Side-chain swaps in a minibinder against a probable dihydroxyacetone kinase regulator

The starting design was a 77-residue minibinder that set its first two helices against a loop and the neighbouring helices of a probable dihydroxyacetone kinase regulator from Blautia. All structures and binding outcomes described here were computed, not measured.

Target sequence: MKKRISQTNIQVKQDMYKALLRLMGDKAFSSISVSDITSEANVSRMSFYRNYNAIEDILTEHLVEVVEEYRAKESDTESKTVFYEKKYMLRCFRFFYLHREFIDALITAGMGDLFLAKITEYLIQKWIDVEKGTREENLRISAFAGAIYNMYREWSKGDFLELPEDVATILYDLRKQTG

Starting binder sequence: HHHDDDDELNEMLRRRLRFAGADAAEAKATGDASPAARARLRRRIRKILSESSLSSSSMLSTLEPEQREGVLELLSE

Modelled complex:
Amino acid sequence: MKKRISQTNIQVKQDMYKALLRLMGDKAFSSISVSDITSEANVSRMSFYRNYNAIEDILTEHLVEVVEEYRAKESDTESKTVFYEKKYMLRCFRFFYLHREFIDALITAGMGDLFLAKITEYLIQKWIDVEKGTREENLRISAFAGAIYNMYREWSKGDFLELPEDVATILYDLRKQTG
Amino acid sequence: HHHDDDDELNEMLRRRLRFAGADAAEAKATGDASPAARARLRRRIRKILSESSLSSSSMLSTLEPEQREGVLELLSE
Repeated sequence: MKKRISQTNIQVKQDMYKALLRLMGDKAFSSISVSDITSEANVSRMSFYRNYNAIEDILTEHLVEVVEEYRAKESDTESKTVFYEKKYMLRCFRFFYLHREFIDALITAGMGDLFLAKITEYLIQKWIDVEKGTREENLRISAFAGAIYNMYREWSKGDFLELPEDVATILYDLRKQTG
Repeated sequence: HHHDDDDELNEMLRRRLRFAGADAAEAKATGDASPAARARLRRRIRKILSESSLSSSSMLSTLEPEQREGVLELLSE
């Protein structure tokens, strides 16, 4: 009983997520209704309200899943300082490329600040293991997160012309110049 | 004065083309890419080819067959 209901909810949520992304290809996020989503997903309106309070929740819940996917693929043996290495930046931009349709949908919906917040939270956790760092260190991490975020936006606007390794190299070289 | 800069640029463009070609092959194989996603990939490929000093035929010959077929389908649209 519980297991079948849980699997049904997972599938219904996935169907509504895919429906939302398809609808965003045709109309502004602010113009999309619950009825649009449930009709496109071939699910009931009750299914929407059982799972979500607002349409935005479809995107914020998916963002949690994407962040968890990234964390699950990491090696636990990596040093805290490894995330400033070029290979770490490459892994980051490859992951953004993999999820580019979702990330772009999130930004188009006016929720790019949540993507930036997740980048910032991740870097703080990786940089500051046991205790919070100084205010200066937090500002530096926030600036670095902002650079990653803004580079993604520009890369997407350019139709991802550069390879992920090229984007990562640009970020790495920029860090060295300021370092 | 030297052609070393052109060789380096063309090698960079070949790498970009192979990366785009993989996406083109996937789009052809699945049939799931939206019109917007296809248009975006097409624009990227056209820009790569336009910046090369080599012919489009020469550049495309560096791709695996499946990638080349995907690219040619996109460009024919």

The contacted target residues, all numbered 97 or above, formed a largely acidic patch with hydrophobic side chains among the charges. On the binder's first helix, Arg15 and Arg16 paired with target Asp166, Phe19 lay against Tyr97, and Asp23 engaged Tyr97 and Arg100. On its second helix, Arg40, Arg43, Arg44, Lys47 and Ile48 lined the target loop from Asp159 to Leu161.

The first variant was A36R/K47R/E51M/S61A. Of the replaced residues, only Lys47 touched the target steadily, at Leu161. The variant ranked far higher than the start and became the template, the design on which further swaps were made. Arg47 still lay against Leu161 and the other new residues made no lasting contact, while Arg15 lost its salt bridge and Arg44 its hydrogen bond to the Phe160 backbone. These contacts did not explain the gain.

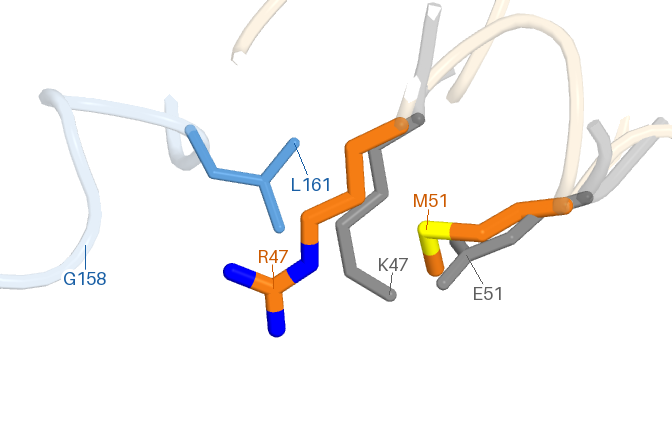
Swaps K47R and E51M near target Gly158 and Leu161, with old side chains in gray, new ones in orange and target residues in blue. Dashes in these pictures mark polar contacts in a single prediction; a bond that most other predictions lack is treated as absent in the text.

R16D/R43K/R44M/R47K altered Arg16 and Arg43, the partners of target Asp166 and Asp159, along with Arg47 at Leu161. It also replaced Arg44, which hydrogen-bonded to Tyr97 and the Asp159 backbone and rested on Phe160 and Leu161. Predicted affinity fell sharply, and the template was kept. The variant could not be placed reliably, though repulsion between Asp16 and target Asp166, and methionine's inability to replace arginine's hydrogen bonds, may have contributed.

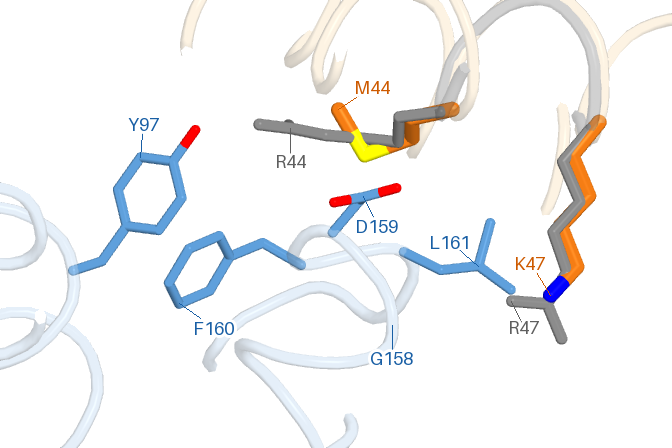
R47K and R44M laid onto the template's pose, with target Tyr97 and Gly158 through Leu161.

In R15K/K28R, the original Arg15 only grazed target Leu163, and Lys28 had no steady partner. This variant came out ahead in the prediction and became the template. The new residues were no more engaged than the old, although Arg44 gained packing against Tyr97 and Ile48 lost its contact with Leu161. The cause of the improvement was unclear.

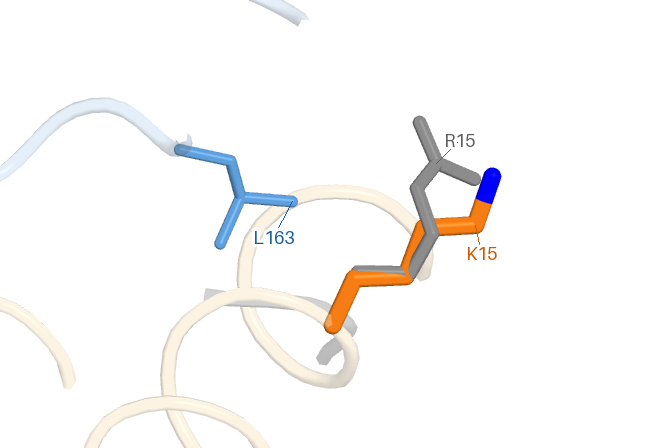
R15K beside target Leu163.

F19L/R44K replaced the ring that lay against target Tyr97, Leu163 and Pro164, and the arginine spanning Tyr97 and the loop. It ranked lower and was set aside. Leu19 did not reach Pro164. Lys44 kept the hydrogen bond to Tyr97 but not the packing, and bonded to the backbone of Phe160 instead of Asp159. The smaller side chains probably covered this surface less fully.

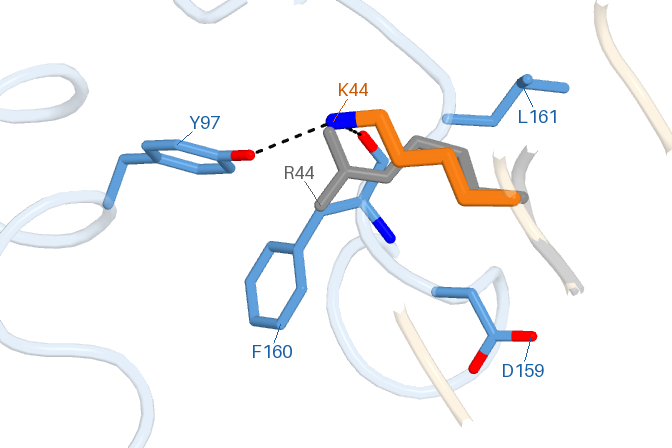
R44K with target Tyr97, Asp159, Phe160 and Leu161.

R40K/R47H changed Arg47, on target Leu161, and Arg40, which bridged Asp104 and Asp159, hydrogen-bonded to Ser156 and leaned on Phe160. The pair was predicted to diminish binding and was not retained. Lys40 held Asp159 but lost Asp104 and the Ser156 side chain, and His47 only brushed Leu161. Lysine's single amine seemed unable to span as many partners as arginine's broad guanidinium group, and new contacts from binder Ser34 and Ala37 to Glu101 apparently did not compensate.

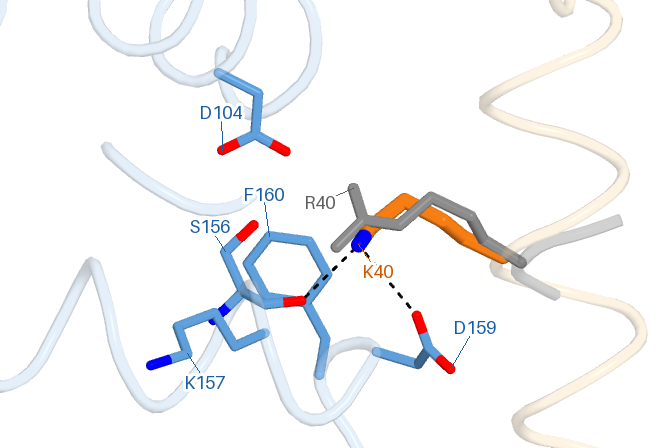
R40K among target Asp104, Ser156, Lys157, Asp159 and Phe160.

R16L/F19R/R40K/R44D involved both helices, at residues that met target Asp166, Pro164, Asp104 and Tyr97, respectively. It came out far behind in the prediction, leaving the template unchanged. No dependable binding geometry emerged. Plausible liabilities included a charge in the hydrophobic site of Phe19 and an acid at position 44 facing an acidic loop.

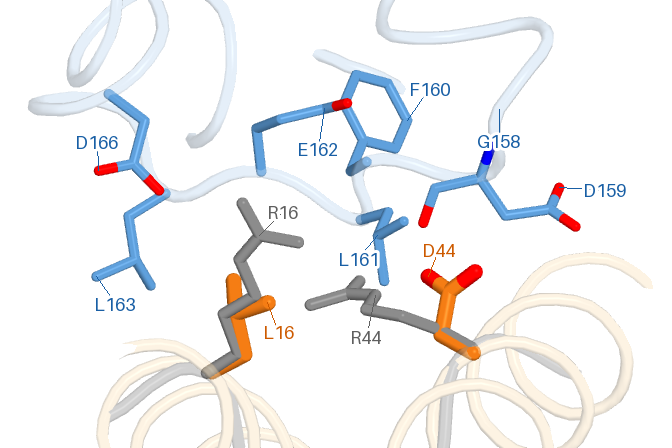
R16L and R44D laid onto the template's pose, with target Gly158 through Leu163 and Asp166.

R43W/M51A removed an arginine paired with target Asp159 and a methionine at the edge of Leu161. The variant ranked much lower and was discarded. Its position on the target was uncertain. A bulky indole may have fitted poorly beside Asp159, but its effect could not be separated from the shortening of residue 51.

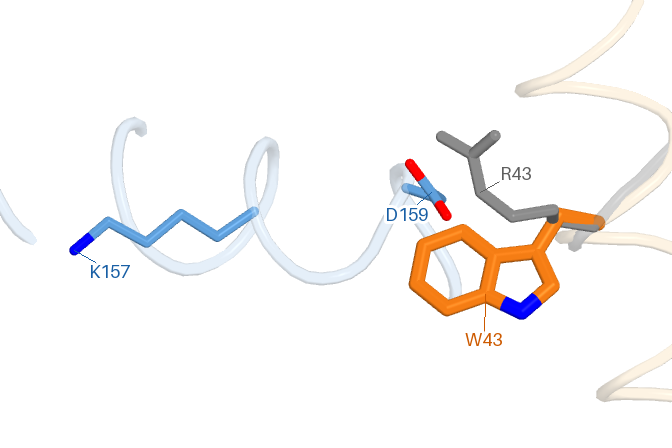
R43W laid onto the template's pose, near target Lys157 and Asp159.

R16E/R40L exchanged the arginines that reached target Asp166 on one side of the site and Asp104 and Asp159 on the other. Predicted affinity dropped steeply, and the template stood. The complex had no trustworthy arrangement, but replacing two positive side chains with an acid and a hydrocarbon would be expected to weaken attraction to these aspartates.

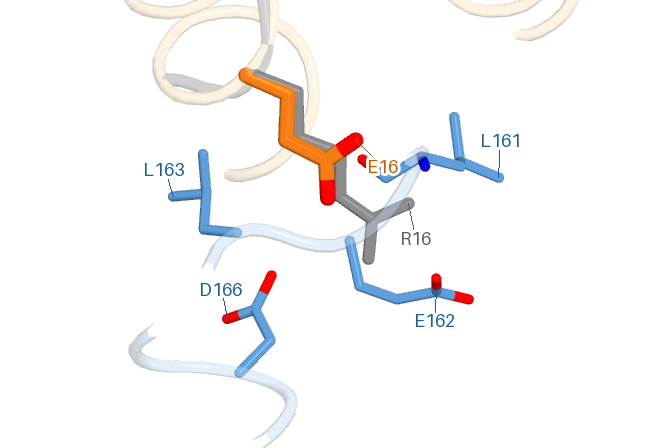
R16E laid onto the template's pose, with target Leu161, Glu162, Leu163 and Asp166.

In R16K/R44L, the outgoing Arg16 ran along target Leu161 to Leu163 and paired with Asp166, while Arg44 linked Tyr97 to the loop. The swaps were predicted to diminish binding greatly and were dropped. Lys16 preserved the salt bridge and bonded to the Leu161 backbone, but packed only against Leu163. Leu44 touched only Leu161, and Arg40 lost its hydrogen bonds to Ser156. The thinner network around the loop was a likely cause.

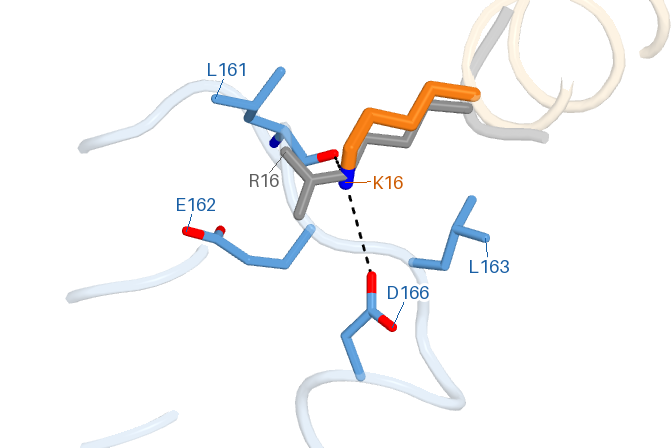
R16K with target Leu161, Glu162, Leu163 and Asp166.

L9Q/M12R replaced two hydrophobic residues of the first helix, neither in steady contact with the target. Predicted affinity rose, and this variant became the template. Gln9 and Arg12 also stayed clear of the target, so direct contacts offered no explanation. A more polar helix surface, or longer-range attraction to the acidic patch, may have helped.

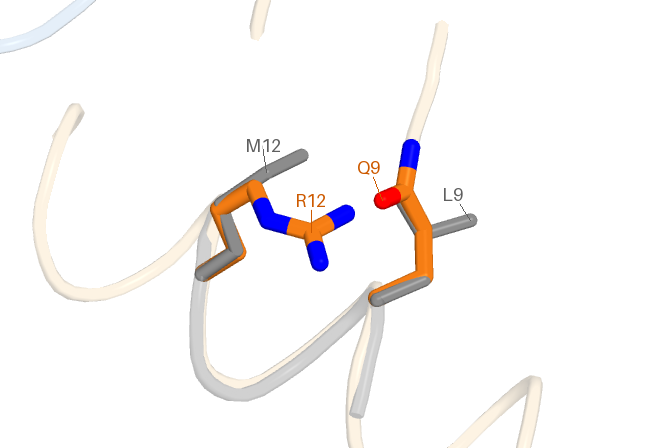
L9Q and M12R on the binder, with no target residue near enough to be drawn.

R16L/R43M put hydrophobic residues in place of the arginines paired with target Asp166 and Asp159. It ranked far below the template and was not adopted. Leu16 nestled against Leu161, Glu162 and Leu163, whereas Met43 found no steady partner and Arg40 lost its packing against Phe160. Hydrophobic contact appeared to be a poor substitute for the salt bridges.

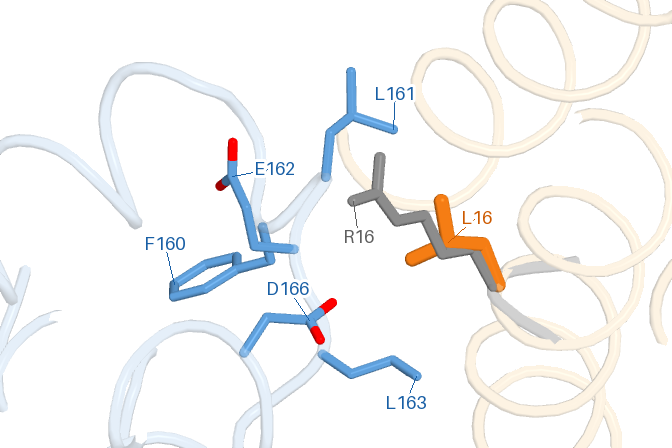
R16L with target Phe160 through Leu163 and Asp166.

K15S/R16A/R44Q/R47N replaced a lysine that skimmed target Leu163 and arginines that contacted Asp166, Tyr97 and Leu161. The prediction put it far behind, so the template remained. The binder had no well-defined placement. The shorter, neutral side chains presumably gave up both charge attraction and packing along the loop.

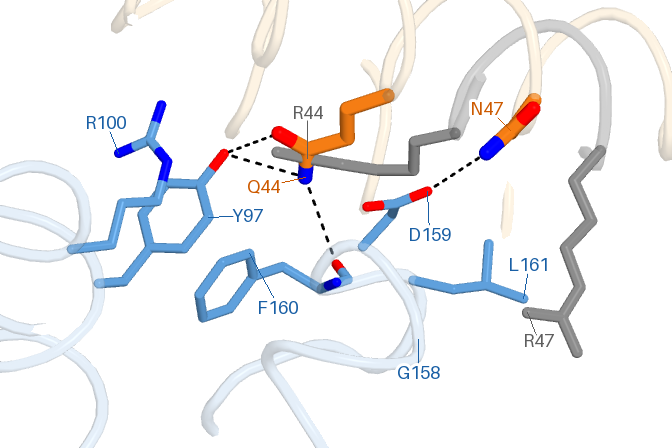
R44Q and R47N laid onto the template's pose, with target Tyr97, Arg100 and Gly158 through Leu161.

R43Y/R44Y substituted the neighbouring arginines that held the side chain and backbone of target Asp159. Predicted affinity fell by a wide margin, and neither swap was carried forward. No reliable complex was obtained. The rigid, uncharged rings may have been unable to reproduce arginine's flexible reach and polar contacts.

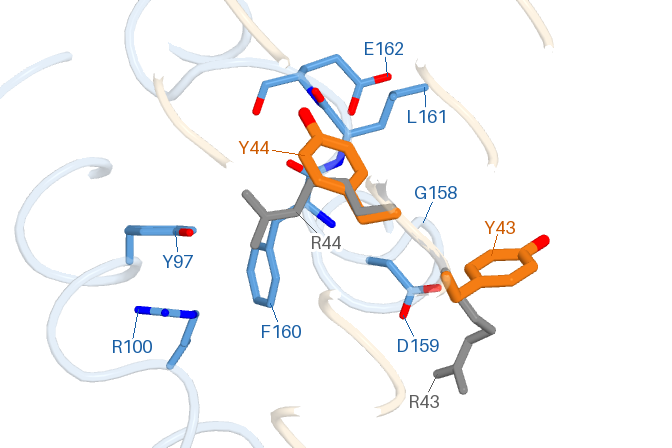
R43Y and R44Y laid onto the template's pose, with target Tyr97, Arg100 and Gly158 through Glu162.

R40K/R43E changed both residues that formed salt bridges with target Asp159, one of which also reached Asp104. It ranked lower, and the template was retained. Lys40 again kept Asp159 while losing Asp104, and Glu43 made only glancing contact with Asp159. Lost charge pairing was the probable cost. The decline was milder than in the other variants altered at position 43, suggesting that this salt bridge alone did not account for their larger falls.

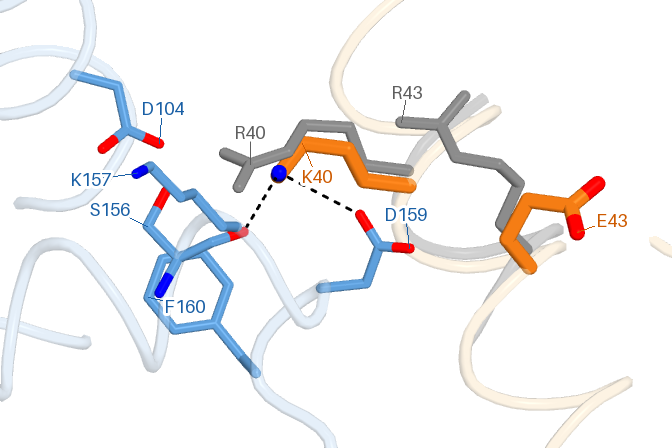
R40K and R43E with target Asp104, Ser156, Lys157, Asp159 and Phe160.

A37R/R40F replaced an alanine lightly touching target Glu101 and the arginine held by Asp104, Ser156 and Asp159. It came out far behind in the prediction and was set aside. Phe40 lay against Asp159 and Phe160 without polar bonds, Arg37 sat near the like-charged target Arg100, and Arg44 lost its backbone hydrogen bond. Both repulsion and the missing bonds could have contributed.

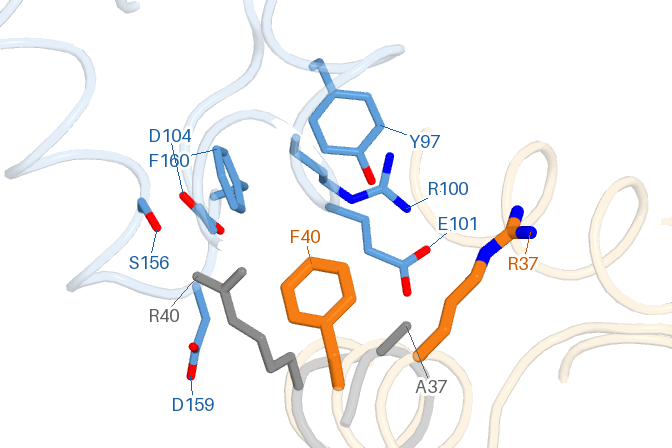
R40F and A37R with target Arg100, Glu101, Asp104, Ser156, Asp159 and Phe160.

The best design overall combined L9Q/M12R/R15K/K28R/A36R/K47R/E51M/S61A. It ranked far higher than the start and had a confidently predicted interface, in which Met51 joined Arg47 against target Leu161.

Final binder sequence: HHHDDDDEQNERLRKRLRFAGADAAEARATGDASPRARARLRRRIRRILSMSSLSSSSMLATLEPEQREGVLELLSE

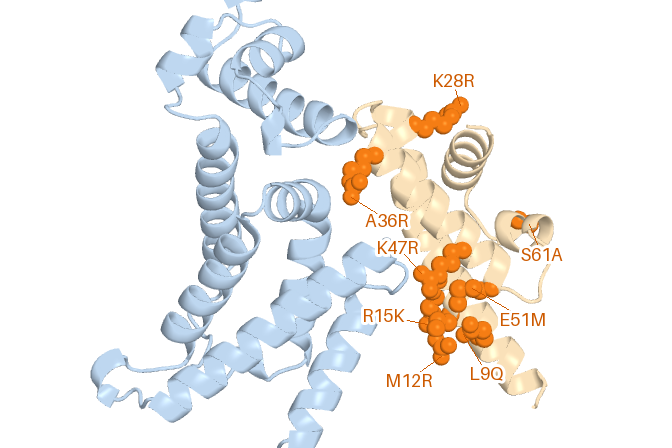
The final complex, with the target in pale blue, the binder in pale orange and side chains that differ from the start as orange spheres.

For this target, the predictions favored long, positive side chains that could pair with acids while lying along hydrophobic loop residues. The interface was carried by binder Arg16 at Asp166, Arg40 at Asp104, Ser156 and Asp159, Arg43 at Asp159, and Arg44 between Tyr97 and the loop. These were supported by aromatic Phe19 against Tyr97, Leu163 and Pro164, long side chains at 47 and 51 over Leu161, and Asp23, never varied, at Tyr97 and Arg100. Because swaps came in groups, individual requirements remained inferences. Every gain left the four core arginines and Phe19 intact and changed peripheral positions, in two cases adding positive charge. The predictions disfavored variants that replaced those arginines with acidic, neutral or aromatic residues, or even lysine, as well as the variant that added a positive charge beside target Arg100.